Engineer: The target is a sporulation protein from Clostridia, possibly one domain of it: MRLYDEILKKLGGGESELAAGARYTVLPGRGGYFQGVKTVSEFSPERVILCFRRAVLEIEGCNFTVEKYCDGDLELSGKILCIKLSEG

The starting antibody Fv is: VH: QVQLVQSGAEVVKPGASVKVSCKASGYTSQYTTYHWVRQAPGQGLEWIGSIMLILRGTNYAQKFQGRATLTVDTSISTAYMELSRLRSDDTAVYYCTRIQYGRDGYEEVWGKGTTVTVSS VL: DIVMTQTPLSLSVTPGQPASISCKSSQSLHYRLSYPRLSWYLQKPGQSPQSLIYKVSNRHSGVPDRFSGSGSGTDFTLKISRVEAEDVGVYYCGQSLYGRLTFGSGTKVEIK

Modelled complex:
């Protein structure tokens, strides 16, 4: 329910909750919206690493670029193939 | 061919600030990060912080948080590091290095360094 | 921050002989998220550092194939298969997991 019903066609639409107080919404093939980003430790066309207060996301894919980035809210465009979560 | 040209040596008094520049020749990708690293005389390498172009995102070593400020002027391909409230133990060679993800993969280039001497 | 420990601190090598430098991290550079962002640098006497290896084992352009990197978890190694005179200098490992760099203390390599 949470992920499926909250993922609508609009970029940054829908939401999912992360452990450690961060949230993100993925629209497969179109990108994603990430809230609570503390640090972006890598940003390349194929890989983005986002650090949150208690979690790290490694996002792999292609054609990544930034639609918006403001106040810890990142709107990522591109094709997301894999998201790996590590909690600390 | 890419070169990082850093500003000249500086001698400053304790309590002052210094701003070191680092100009890149050639192509700069939006997927570029500049890092600043210093080396005190006879010592190893110490990271100060980084600035990522695509997001203008900065990250600082905890020791330098509040004293170091990293900026970039993309119109002239120049990164800047400003360090405030200088002390004698800030005497070091300050290096910029640029990491870029381009067509030919991962690129990392170091500047030649800028000597900053803090002298009473 | 992640502490990087290099051994040995210095190394005296006969030309043409191999050399090996170890770098250990204070915590796992957890590879399930990706391969570790572990790099090796050489600082020749009187020069700025130059990049040798990135992502554990990838040589930068122009770096001879006698340099190789390996490792995982907390244990990483730089090997020089046959040390040449131009390889003299101080070698550093550095990690940038989570966007924060820390360096080893350095290993001085000399020719005897």
């Amino acid at each position: 329910m949470r992920l499926y019903d909250e993922i609508l066609k609009k970029l940054g639409g829908g939401e999912s909750e992360l452990a450690a107080g961060a949230r993100y919404t993925v629209l497969p093939g179109r990108g994603g919206y990430f809230q609570g980003v503390k640090t972006v430790s890598e940003f390349s066309p194929e890989r983005v690493i986002l650090c949150f207060r208690r979690a790290v996301l490694e996002i792999e894919g292609c054609n990544f670029t930034v639609e918006k980035y403001c106040d810890g809210d990142l709107e990522l465009s591109g094709k997301i193939l894999c998201i790996k979560l590590s909690e600390g | 061919q890419v070169q990082l040209v850093q500003s000249g040596a500086e001698v400053v008094k304790p309590g002052a600030s210094v701003k070191v520049s680092c100009k890149a020749s050639g192509y700069t990708s939006q997927y570029t990060t500049y890092h600043w690293v210093r080396q005190a005389p006879g010592q190893g390498l110490e990271w100060i912080g980084s600035i990522m172009l695509i997001l203008r995102g900065t990250n600082y070593a905890q020791k330098f948080q509040g004293r170091a400020t990293l900026t970039v002027d993309t119109s002239i391909s120049t990164a800047y590091m400003e360090l405030s409230r200088l002390r004698s133990d800030d005497t070091a060679v300050y290096y910029c290095t640029r990491i870029q993800y381009g067509r030919d993969g991962y690129e990392e280039v170091w500047g030649k360094g800028t000597t900053v001497t803090v002298s009473s | 921050d992640i502490v990087m420990t290099q051994t040995p601190l210095s190394l005296s090598v006969t030309p043409g002989q191999p050399a090996s430098i170890s770098c250990k991290s204070s915590q796992s550079l957890h590879y399930r998220l990706s391969y570790p962002r572990l790099s090796w640098y050489l600082q020749k006497p009187g020069q700025s550092p130059q990049s040798l290896i990135y992502k554990v084992s990838n040589r930068h352009s122009g770096v001879p194939d006698r340099f190789s990197g390996s490792g995982s978890g907390t244990d990483f190694t730089l090997k020089i298969s046959r040390v040449e005179a131009e390889d003299v200098g101080v070698y550093y490992c550095g990690q940038s997991l989570y966007g924060r760099l820390t360096f080893g203390s350095g290993t001085k390599v000399e020719i005897k």

Where do they meet?

Analyst: Mostly along the target's strands. Heavy-chain Y31, M52, I54 and L55 cover a largely hydrophobic patch around target V40, F43 and V66, while light-chain R37 forms a salt bridge with target E42. Numbering is sequential along each chain. All structures are computed, and every outcome reflects a predicted interface score rather than a measurement.

Engineer: What do heavy-chain M52F and R103K do?

Analyst: Predicted affinity falls sharply against the starting design, our reference. Heavy-chain F52 loses methionine's packing against target V40 and F43, and the pose shifts. Heavy-chain position 103 has no stable contact either way, so the rigid ring is the likelier cause.

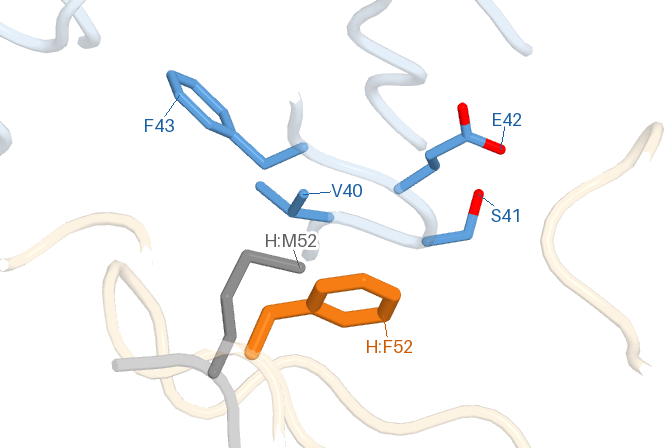
Heavy-chain M52F beside target V40 and F43, with the old side chain gray, the new orange and the target blue. Each close-up shows one of several predicted models, with close polar atoms joined by dashes; only those that persist from model to model count as bonds in the text.

Engineer: And heavy-chain Y31I with light-chain Y98W?

Analyst: A large predicted loss. Heavy-chain Y31 normally lies against target F43, S44 and P45 and hydrogen-bonds to the F64 backbone, a bond isoleucine's side chain cannot make. The variant cannot be placed reliably, so blame is uncertain.

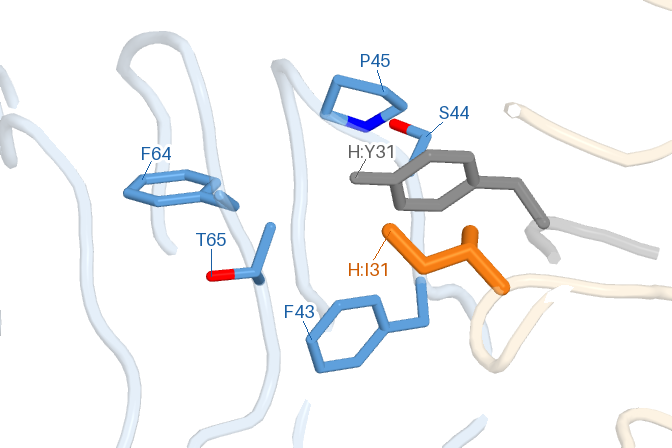
Heavy-chain Y31I near target F43, P45 and F64.

Engineer: Heavy-chain L55P with light-chain G99T?

Analyst: Predicted affinity is far lower, with no dependable pose. Heavy-chain L55 ordinarily contacts target V40, V66 and Y69. Proline may distort that loop, though losing the flexible light-chain glycine could also matter.

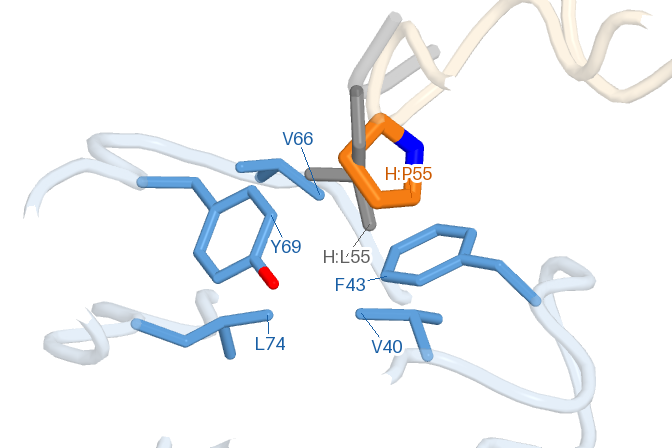
Heavy-chain L55P near target V40, V66 and Y69.

Engineer: What about heavy-chain Y31S and Y101T?

Analyst: They are expected to reduce affinity greatly. The tyrosines together cover target E42 through P45. Small side chains probably leave that stretch exposed, but the pose is too uncertain to tell.

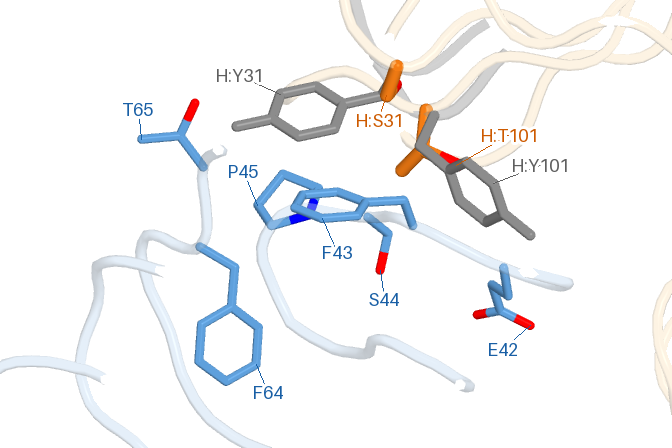
Heavy-chain Y31S and Y101T, overlaid on the reference pose, near target E42 through P45.

Engineer: Light-chain L33W and Y98F?

Analyst: Predicted affinity falls. Light-chain position 33 trades target E58 for K84, and light-chain S34 loses its backbone hydrogen bond to target E58. The phenylalanine keeps its predecessor's contacts, casting suspicion on the bulky tryptophan.

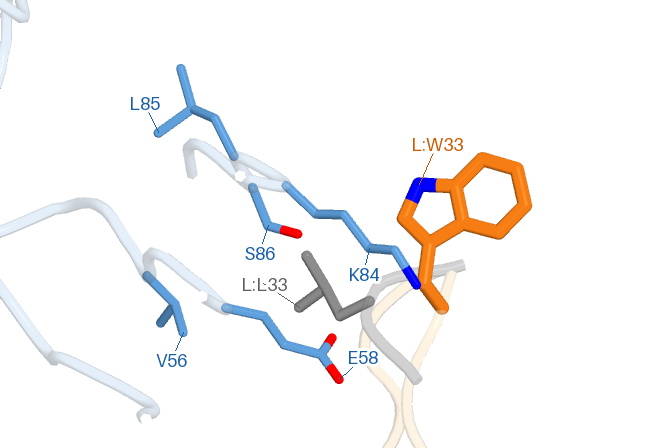
Light-chain L33W near target E58 and K84.

Engineer: Heavy-chain R103K with light-chain R32G and Y98E?

Analyst: A predicted gain, and this becomes the reference. Light-chain E98 keeps target C51 but leaves V56, the glycine only grazes the target, and light-chain S34 gains a hydrogen bond to target K84. Removing an arginine near that lysine may ease repulsion, although no substitution is isolated.

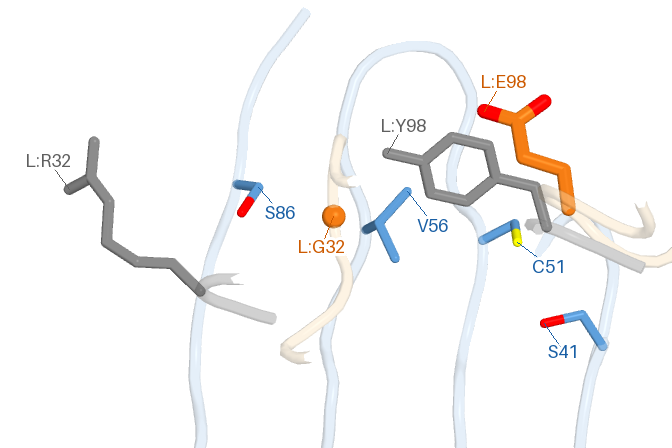
Light-chain Y98E and R32G near target C51, V56 and S86.

Engineer: Light-chain Y31L and R37Y?

Analyst: Predicted affinity is about level, so the reference stays. Leucine contacts target V56 in place of G88. Tyrosine replaces the salt bridge to target E42 with hydrogen bonds to E42 and R47, while light-chain K55 takes up the bridge. These exchanges may balance.

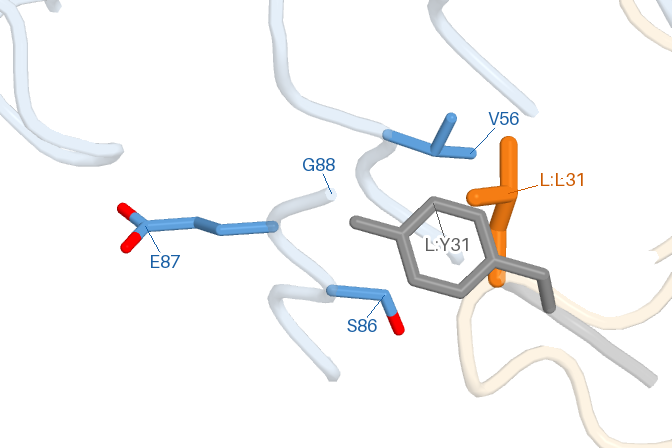
Light-chain Y31L near target V56, S86 and G88.

Engineer: Light-chain Y31L with heavy-chain G57S?

Analyst: Predicted affinity rises, and both join the reference. Leucine again finds target V56, a suitably hydrophobic partner, while the serine merely brushes target Y69. Heavy-chain L55 also reaches target F43. Either substitution could be responsible.

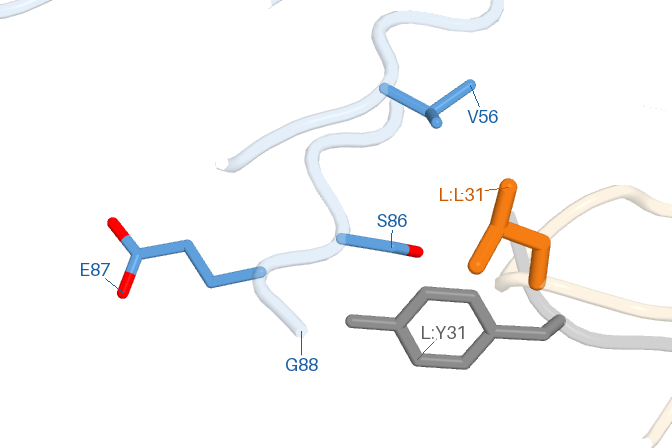
Light-chain Y31L beside target V56 and S86 through G88.

Engineer: How do heavy-chain I54V and N59T fare?

Analyst: They are inferior by the score. Valine still meets target F43 and V66, but heavy-chain M52 loses target F43, and threonine gives up a faint contact with target T39. The hydrophobic cluster may be looser.

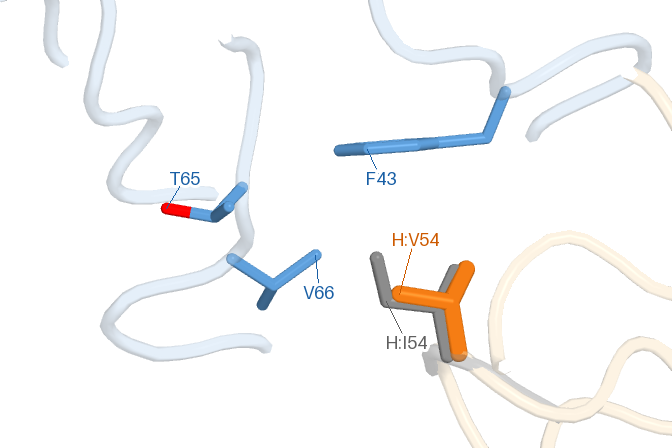
Heavy-chain I54V near target F43 and V66.

Engineer: Heavy-chain M52F with L55I?

Analyst: Predicted affinity falls steeply. Both positions lose target F43, and new hydrogen bonds from light-chain Y35 to target E42 and R47 do not compensate. Shape seems to matter here as well as hydrophobicity.

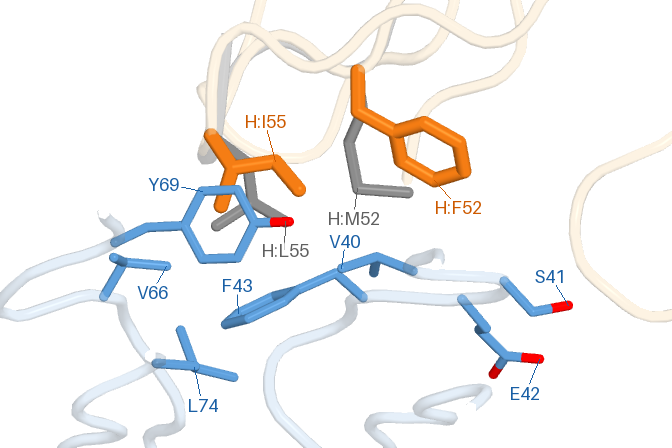
Heavy-chain L55I and M52F near target V40, F43 and V66.

Engineer: Heavy-chain T32V with light-chain R37F?

Analyst: This pair is superior by the score and is carried forward. Phenylalanine gives up the salt bridge to target E42 and rests against target S41 and I49, the latter a natural partner for a nonpolar ring. Heavy-chain Y106 now hydrogen-bonds to target E42, and the heavy-chain K103 backbone to target E46. Valine makes no lasting contact but could act indirectly.

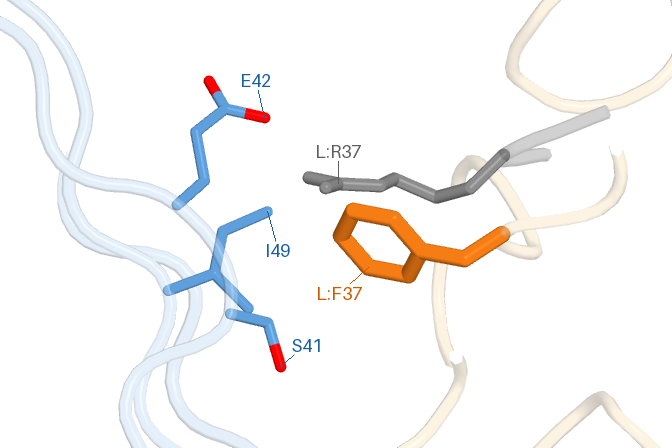
Light-chain R37F near target S41, E42 and I49.

Engineer: Light-chain F37Y and G99N?

Analyst: Predicted affinity is essentially unchanged, and neither is kept. Tyrosine exchanges packing against target S41 and I49 for packing and a hydrogen bond at E42, while asparagine bonds to the target V40 backbone. Losses elsewhere, including heavy-chain L55 against target F43, may offset those bonds.

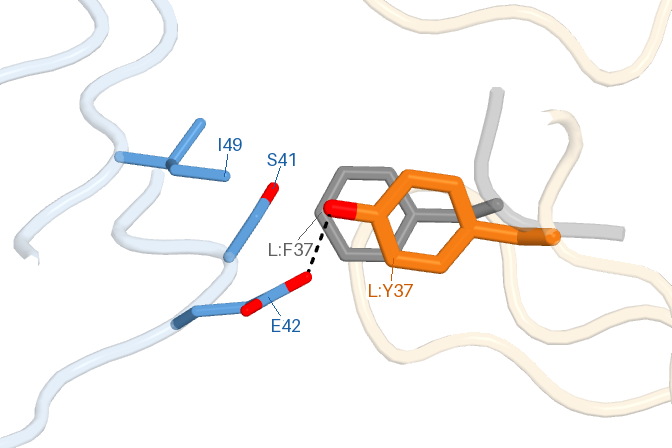
Light-chain F37Y near target S41, E42 and I49.

Engineer: Heavy-chain M52F with light-chain G99N?

Analyst: A predicted loss. Phenylalanine retains target V40, E42 and F43, and asparagine again bonds to the target backbone, so the contacts do not explain it.

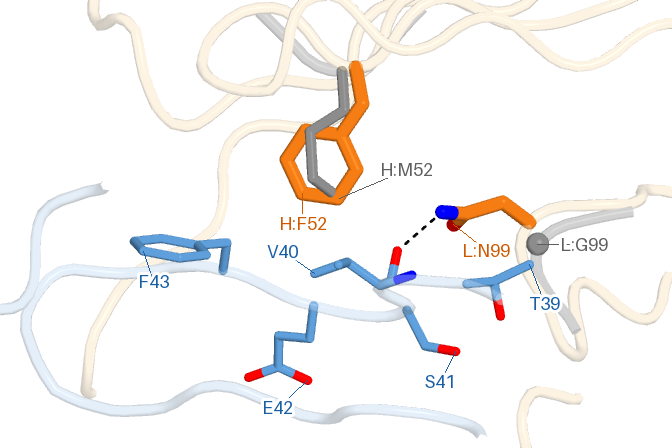
Heavy-chain M52F and light-chain G99N along target T39 through F43.

Engineer: Heavy-chain Y31W and K103Y?

Analyst: This trial is far inferior by the score. Tryptophan preserves the packing but loses the hydrogen bond to target F64, and heavy-chain position 103 loses its backbone bond to target E46. Added aromatic bulk apparently cannot replace them.

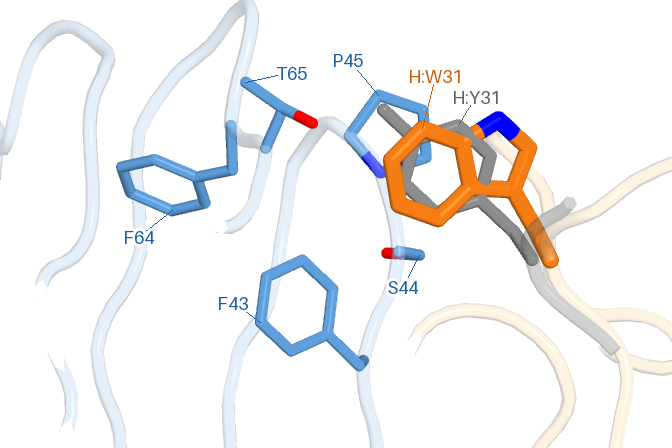
Heavy-chain Y31W near target F43, P45 and F64.

Engineer: Heavy-chain L55F and Y101R?

Analyst: Predicted affinity is much lower. Phenylalanine adds target L74, and arginine forms a salt bridge with target E42, but light-chain K55 loses its own. The arginine also leaves target F43 and sits near target R47, where repulsion may contribute.

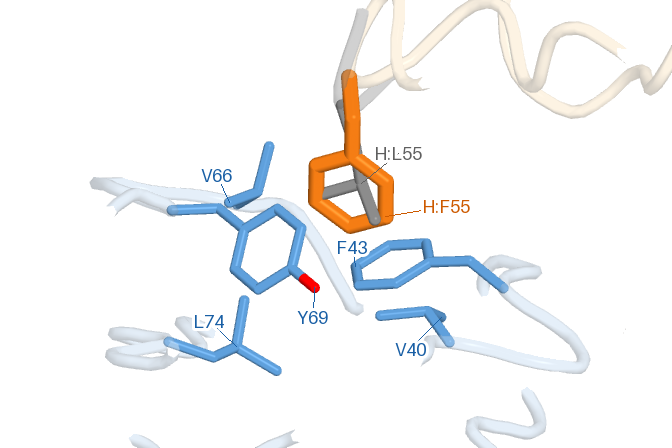
Heavy-chain L55F near target F43, Y69 and L74.

Engineer: Heavy-chain M52F and Y106T?

Analyst: They are expected to reduce affinity. Phenylalanine keeps methionine's partners, but threonine loses the hydrogen bond and packing at target E42. Heavy-chain Y101 also leaves target F43 and S44, suggesting that the two tyrosines support each other.

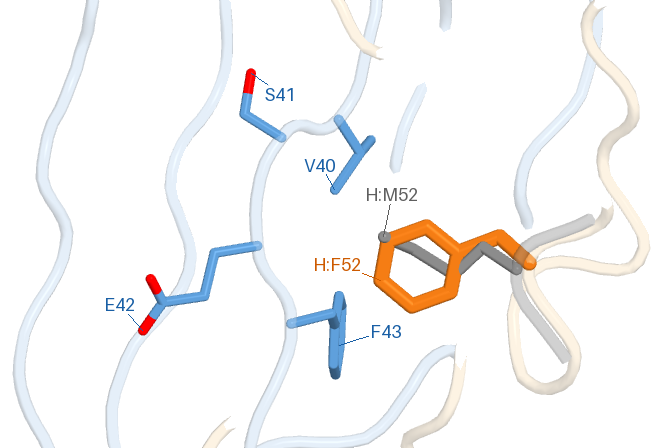
Heavy-chain M52F along target V40 through F43.

Engineer: Light-chain S34G, F37Y and G99N?

Analyst: Predicted affinity holds roughly steady, leaving the reference in place. Tyrosine bonds to target E42 and asparagine to the target V40 and S41 backbone, while some heavy-chain packing disappears. That pair is also level without light-chain S34G, so the serine, by now only a marginal contact, seems dispensable.

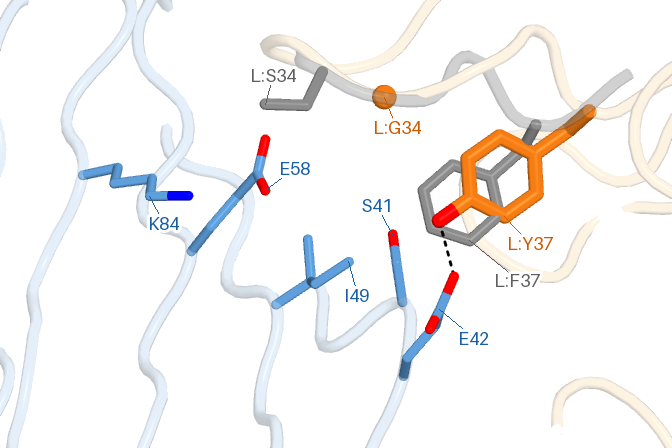
Light-chain F37Y and S34G near target E42, I49, E58 and K84.

Engineer: Which design is best overall?

Analyst: The one carrying heavy-chain T32V, G57S and R103K with light-chain Y31L, R32G, R37F and Y98E. Its interface is confidently modelled, and its predicted affinity is far higher than at the start: VH: QVQLVQSGAEVVKPGASVKVSCKASGYTSQYVTYHWVRQAPGQGLEWIGSIMLILRSTNYAQKFQGRATLTVDTSISTAYMELSRLRSDDTAVYYCTRIQYGKDGYEEVWGKGTTVTVSS VL: DIVMTQTPLSLSVTPGQPASISCKSSQSLHLGLSYPFLSWYLQKPGQSPQSLIYKVSNRHSGVPDRFSGSGSGTDFTLKISRVEAEDVGVYYCGQSLEGRLTFGSGTKVEIK

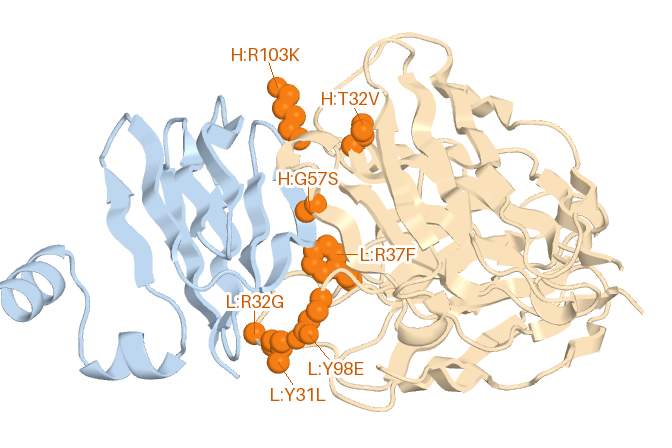
The final complex, target pale blue and binder pale orange, with side chains differing from the start as orange spheres.

Engineer: What does this target want from a binder?

Analyst: The predictions favor aliphatic side chains at heavy-chain M52, I54 and L55, fitted around target V40, F43 and V66. They also favor heavy-chain tyrosines: Y31 and Y106 combine packing with hydrogen bonds to the target F64 backbone and target E42 respectively, and Y101 covers target E42 through S44.

Nonpolar light-chain L31 and F37 suit target V56 and I49, though tyrosine appears tolerated in place of that phenylalanine. Light-chain K55 and E98 supply opposite charges to target E42 and K38.

Because substitutions come in groups, the cautions are inferences. The predictions argue against phenylalanine at heavy-chain 52, reshaping its aliphatic neighbors, replacing those heavy-chain tyrosines, adding bulk at light-chain 33, or bringing more positive charge near target R47.